Biochemist: The target is an arsenate reductase of the glutaredoxin family, and the binder is an antibody Fv.

Target sequence: MKVFSLKSCDTCKKAIKALRDAGHDPQIIDVRADGLTDADRAAIIGQFGDAAINKSSTTWRNLEEGEKAQPVASLLTLYPTLMKRPVIQNGDVWTIGWKADAQAAHL

Starting design: VH: QVQLVESGGGVVQPGRSLRLSCAASGFTFSYFEMHWVRQAPGKGLEWVAVILADGSKTYSVDSVKGRFTISRDNSKNTLFLQMNSLRAEDTAVYYCAKALDDDSAPGSMGVWGQGTTVTVSS VL: QSVLTQPPSVSAAPGQKVTISCSGSSSNSGGDYVSWYQQLPGTAPKLLIYDNDDRPSGIPDRFSGSKSGTSTTLGITGLQTGDEADYYCGTWDFSRNIGVFGGGTKLTVL

Where does the antibody sit?

Structural biologist: On a largely polar patch of loops and helices, rich in serine and threonine, with basic side chains including target Arg32, Arg61 and Lys99. Numbering runs sequentially along each chain and follows no antibody scheme. Every structure and outcome here is a computed prediction, with no laboratory measurement behind it.

Biochemist: Call the best design so far the parent. What does light-chain D53Y do?

Structural biologist: Asp53, in CDR-L2, forms a salt bridge with target Lys99. The variant is predicted to bind worse, so the parent stays. Its placement is too uncertain to show new contacts, but tyrosine is neutral and bulky, and losing the charge pair is the likely cost.

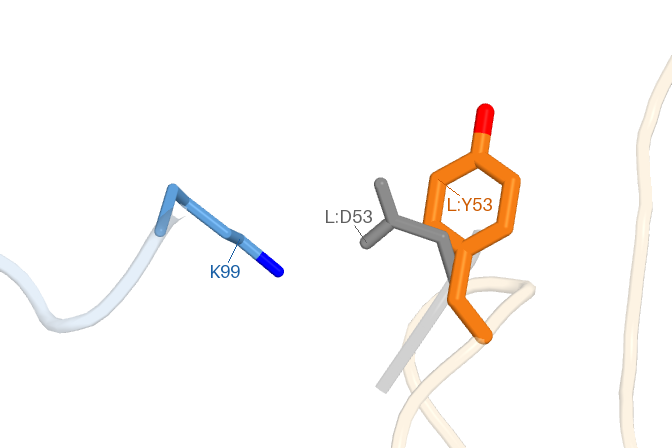
Light-chain D53Y beside target Lys99, with the old side chain gray, the new one orange and the target blue. Here and below, any dashes link polar atoms that lie close in one sampled model; some don't hold up in repeat predictions, and the text doesn't count them.

Biochemist: And heavy-chain D102I?

Structural biologist: Asp102, in CDR-H3, pairs with target Arg32. The mutation is predicted to be harmless, but brings no gain and is not kept. Isoleucine only grazes target Arg32 and Thr58, which suggests that this particular salt bridge contributes little.

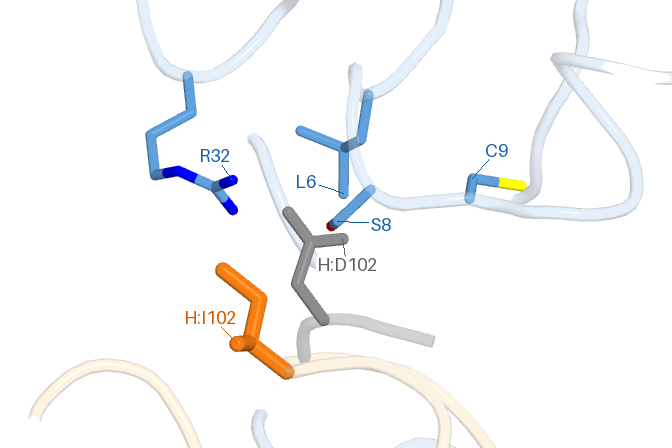
Heavy-chain D102I with target Leu6, Ser8, Cys9 and Arg32.

Biochemist: What about light-chain D54I/S57D?

Structural biologist: Both lie in CDR-L2, where Asp54 also bridges to target Lys99 and Ser57 lightly brushes target Asp10 and Lys14. The pair is expected to hurt and is dropped. No reliable structure emerges. Removing a partner for the lysine could be responsible, as could placing an acid near target Asp10.

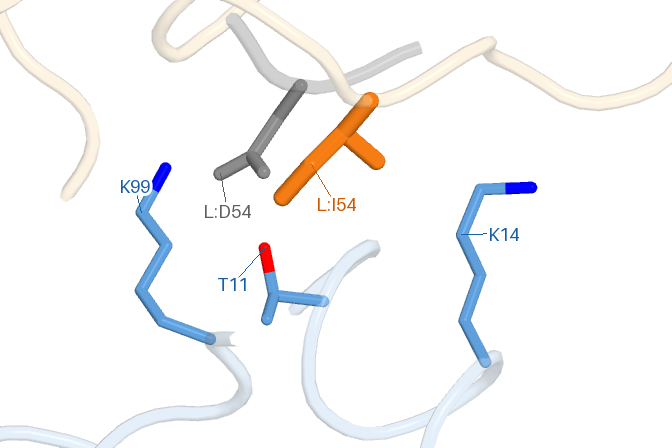
Light-chain D54I with target Thr11, Lys14 and Lys99.

Biochemist: How does heavy-chain D102E fare with light-chain W92F?

Structural biologist: Heavy-chain Asp102 has its bridge to target Arg32, and Trp92, in CDR-L3, rests against target Arg61. This variant is superior by the score and becomes the parent. Glu102 keeps the bridge, reaches target Leu6 and hydrogen-bonds to target Ser8, while Phe92 still lies against the same arginine. Light-chain Ser57 also gains a hydrogen bond to target Asp10. Glutamate's extra reach is a plausible explanation, though neither mutation is tested alone.

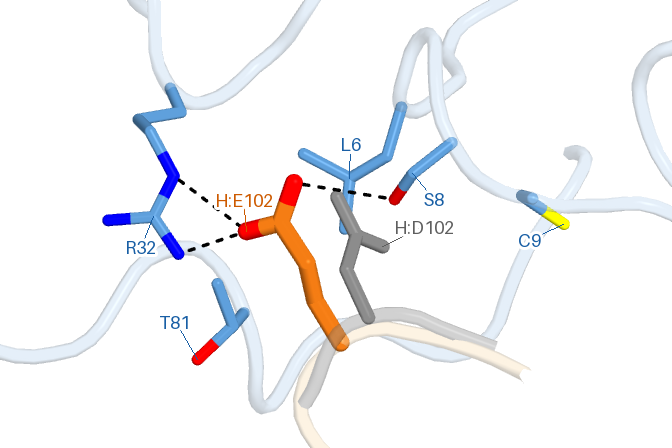
Heavy-chain D102E among target Leu6, Ser8, Cys9, Arg32 and Thr81.

Biochemist: What happens with heavy-chain S104R/A105N?

Structural biologist: Ser104 and Ala105, in CDR-H3, make only glancing contact with target Ser56. The variant is predicted to bind better, and both mutations carry forward. Arg104 hydrogen-bonds to target Thr11, while Asn105 remains marginal. Around target Arg61, light-chain Phe94 gains packing and heavy-chain Glu33 loses its salt bridge. The loops may be settling differently, but these mixed changes do not show which mutation matters.

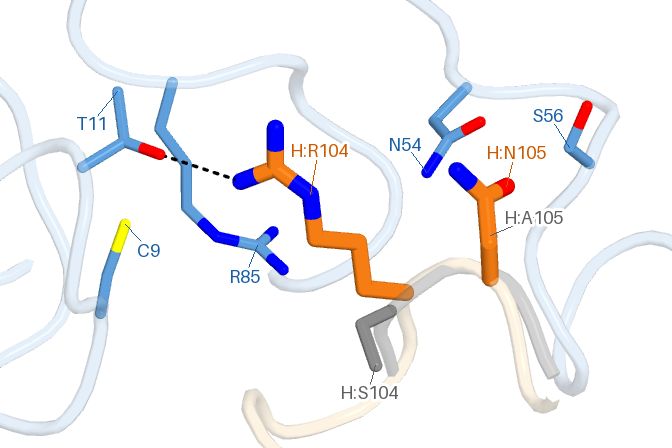
Heavy-chain S104R/A105N with target Cys9, Thr11, Asn54, Ser56 and Arg85.

Biochemist: And heavy-chain L100G with light-chain Y33W?

Structural biologist: In this parent, Leu100 of CDR-H3 just reaches target Asp10, and Tyr33 of CDR-L1 skims target Ser56. The combination is inferior by the score, so it is set aside. Tryptophan packs against that serine, and light-chain Phe92 gains packing on target Arg61, but heavy-chain Glu102 loses its hydrogen bond to target Ser8. Glycine may loosen CDR-H3, or the larger ring may shift the fit.

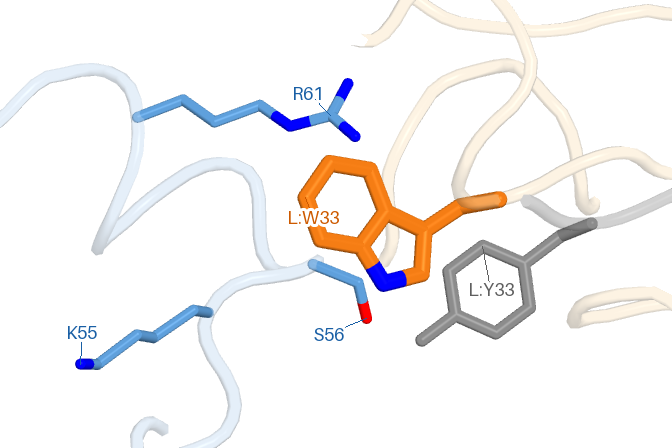
Light-chain Y33W near target Lys55, Ser56 and Arg61.

Biochemist: What of heavy-chain D101Y/N105A?

Structural biologist: Asp101, in CDR-H3, sits against target Cys9 and hydrogen-bonds to the backbone of target Asp10. Asn105 hardly meets target Ser56. This variant is predicted to bind far worse and is discarded. It cannot be placed with confidence. A small carboxylate suits a backbone amide, and a tyrosine ring probably cannot take its place, although losing the asparagine may contribute too.

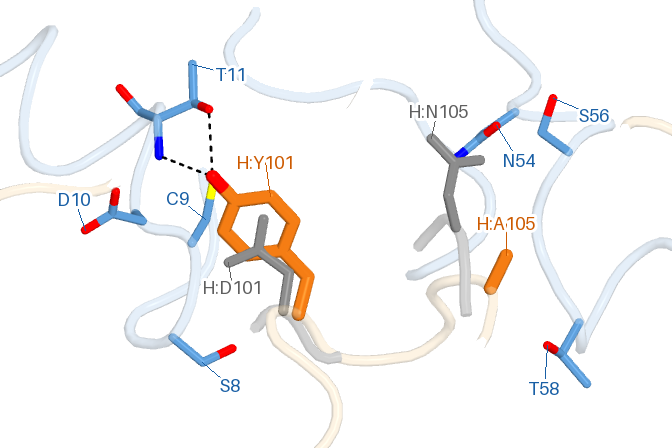
Heavy-chain D101Y/N105A with target residues including Cys9, Asp10, Asn54 and Ser56.

Biochemist: How about heavy-chain D103N with light-chain P56L?

Structural biologist: Asp103, in CDR-H3, hydrogen-bonds to the backbone of target Thr58 and Thr59, and both packs and hydrogen-bonds with target Thr59 and Thr81. Pro56, in CDR-L2, grazes target Asp10 and Lys14. Together the mutations are expected to help, and the parent takes both. Asn103 preserves the network and adds bonds to target Ser57 and the backbone of target Thr81. Leu56 packs against target Asp10, and light-chain Tyr50 gains a bond to the backbone of target Thr11. An amide donates hydrogen bonds as well as accepting them, which may suit this oxygen-rich pocket, but the leucine could share the credit.

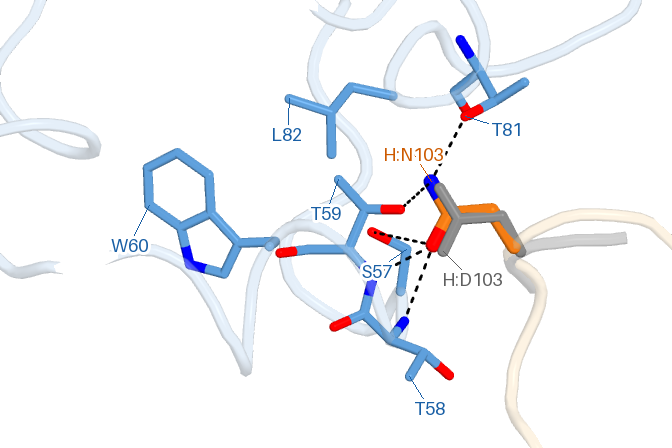
Heavy-chain D103N among target Ser57, Thr58, Thr59, Trp60, Thr81 and Leu82.

Biochemist: What does heavy-chain R104S do on its own?

Structural biologist: Arg104 hydrogen-bonds to target Thr11 and lies close to target Arg85. Restoring serine is predicted to be helpful, giving a new parent. Ser104 makes a backbone-to-backbone hydrogen bond with target Thr58. Neighbouring contacts shift: heavy-chain Asn103 replaces Glu102 in bonding to target Arg85, and heavy-chain Asp101 loses its packing on target Cys9. Relief of repulsion between the arginines is the likely reason. It also hints that heavy-chain Asn105 was the useful half of the earlier pair, although the background has since changed.

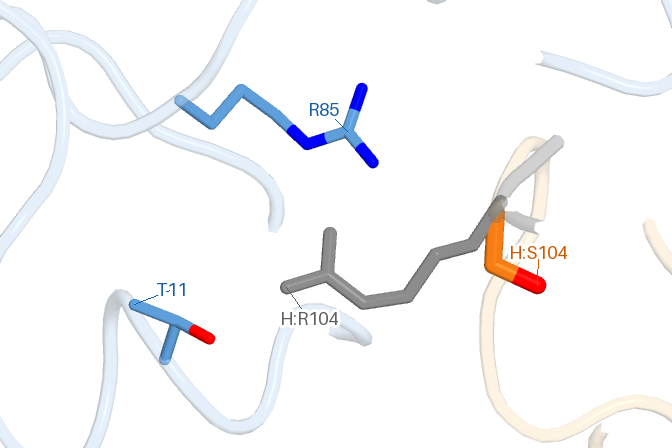
Heavy-chain R104S with target Thr11 and Arg85.

Biochemist: And heavy-chain E33R with light-chain F94Y?

Structural biologist: Glu33, in CDR-H1, lies against target Thr58, and Phe94, in CDR-L3, against target Arg61. By the score the variant is far inferior, and the parent stands. There is no trustworthy structure to inspect. An arginine near target Arg61 could bring repulsion and crowding, but the added tyrosine hydroxyl cannot be ruled out.

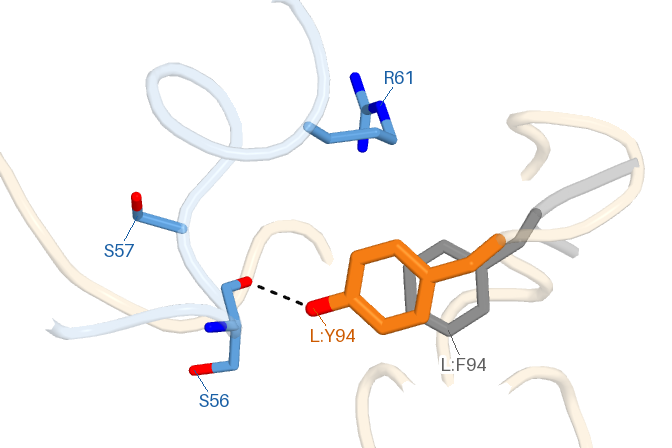
Light-chain F94Y beside target Ser56, Ser57 and Arg61.

Biochemist: What about heavy-chain L52N?

Structural biologist: Leu52, in CDR-H2, packs against target Asn62. The variant is predicted to bind about as well as the parent and is not adopted. Asn52 makes only faint contact there. Target Asn62 gains a hydrogen bond from heavy-chain Glu33 but loses those with heavy-chain Lys57 and Tyr59, so the changes may roughly cancel.

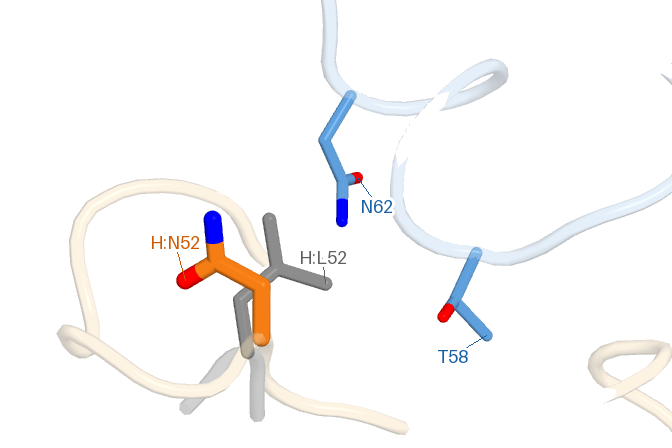
Heavy-chain L52N with target Thr58 and Asn62.

Biochemist: And heavy-chain L52N/A99G?

Structural biologist: Leu52 again starts against target Asn62, while Ala99, at the base of CDR-H3, has no lasting target contact. This pair is predicted to bind better, and both mutations are kept. Asn52 packs against target Asn62, and Gly99 stays off the target. Heavy-chain Tyr59 and Asp101 gain packing on target Arg61 and Cys9, respectively, and heavy-chain Asn105 trades its bond to target Asn54 for one to the backbone of target Ser56. Since L52N alone is neutral, glycine appears to make the difference, at least alongside Asn52, perhaps by letting CDR-H3 settle.

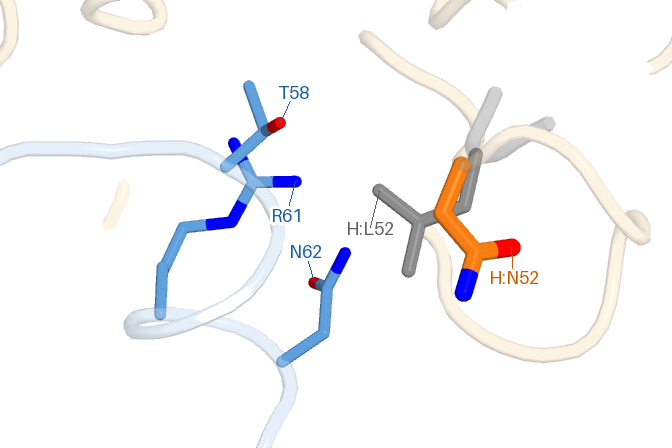
Heavy-chain L52N with target Thr58, Arg61 and Asn62.

Biochemist: How does light-chain D53N/F92T fare?

Structural biologist: Asp53 pairs with target Lys99, and Phe92 leans on target Arg61. The mutations are predicted to be harmful together and are not kept. Asn53 still hydrogen-bonds to the lysine, but without a charge. Thr92 scarcely reaches the arginine, which also loses heavy-chain Tyr59 while gaining light-chain Asn97. The lost charge, the lost ring or both could explain it.

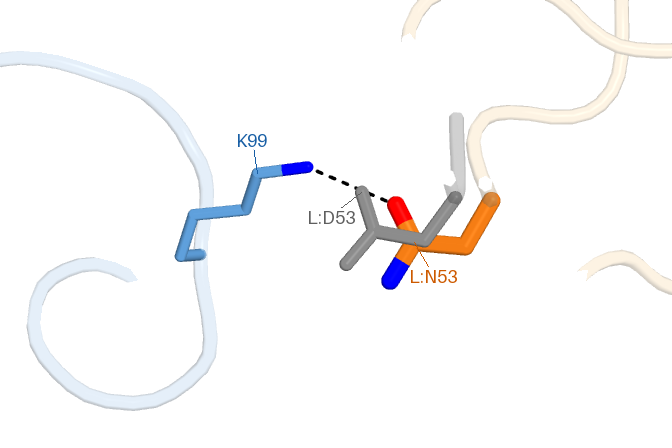
Light-chain D53N beside target Lys99.

Biochemist: What happens with heavy-chain Y31W/P106T?

Structural biologist: Tyr31, in CDR-H1, rests on target Arg32, and Pro106, in CDR-H3, fits against target Ser57, Thr58 and Arg61. The pair is expected to hurt, leaving the parent unchanged. Trp31 keeps its arginine contact, but Thr106 only brushes target Ser56, Thr58 and Arg61, and heavy-chain Asn105 switches back to target Asn54. Losing proline's packing and rigidity seems the likelier cause, though it is not isolated.

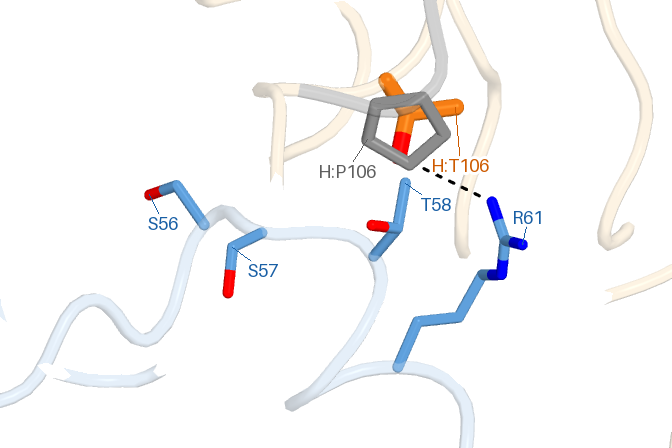
Heavy-chain P106T with target Ser56, Ser57, Thr58 and Arg61.

Biochemist: And heavy-chain E33L with light-chain R55E?

Structural biologist: Glu33 touches target Thr58 and, in this parent, bridges to target Arg61. Arg55, in CDR-L2, bonds through its backbone to target Lys14. The variant is predicted to bind much worse and is dropped. Its position on the target is uncertain. Leucine cannot keep the salt bridge, and reversing the light-chain charge may disturb CDR-L2 or repel target Asp10.

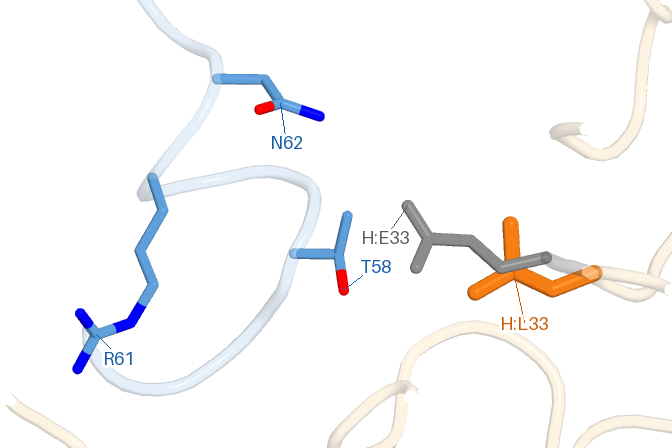
Heavy-chain E33L with target Thr58, Arg61 and Asn62.

Biochemist: Which design comes out best overall?

Structural biologist: The one carrying heavy-chain L52N/A99G/D102E/D103N/A105N and light-chain P56L/W92F. It is predicted to bind far better than the start, with a confidently modelled interface.

Final design: VH: QVQLVESGGGVVQPGRSLRLSCAASGFTFSYFEMHWVRQAPGKGLEWVAVINADGSKTYSVDSVKGRFTISRDNSKNTLFLQMNSLRAEDTAVYYCAKGLDENSNPGSMGVWGQGTTVTVSS VL: QSVLTQPPSVSAAPGQKVTISCSGSSSNSGGDYVSWYQQLPGTAPKLLIYDNDDRLSGIPDRFSGSKSGTSTTLGITGLQTGDEADYYCGTFDFSRNIGVFGGGTKLTVL

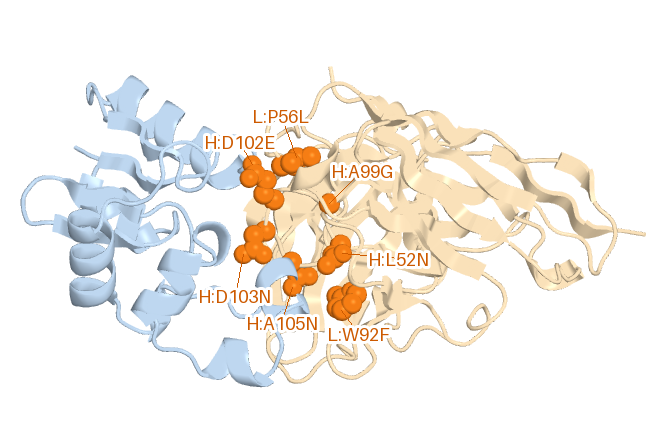
The whole final complex, with the target pale blue, the binder pale orange and side chains that differ from the start as orange spheres.

Biochemist: So what does this target want from a binder?

Structural biologist: The predictions favor acids facing its basic residues: light-chain Asp53 and Asp54 at target Lys99, heavy-chain Glu33 at target Arg61, and heavy-chain Asp101 at target Arg85. At heavy-chain position 102, charge alone seems to matter little, and the favored glutamate reaches target Leu6 and Ser8 as well as Arg32.

They also favor compact polar residues along target Ser56 to Thr59, supplied by heavy-chain Asn103, Ser104 and Asn105, with Gly99 at the loop's base. Rings suit target Arg61, which is packed by heavy-chain Tyr59 and Pro106 and light-chain Phe92 and Phe94. Light-chain Tyr50, Leu56 and Ser57 surround target Asp10 with packing and hydrogen bonds.

Many of these preferences rest on paired mutations, so individual assignments remain tentative. On balance, the predictions argue against removing the acids that face target Lys99 and Arg61, putting a bulky ring at heavy-chain position 101, trading the rings around target Arg61 for threonine, or placing positive charge beside the target's arginines.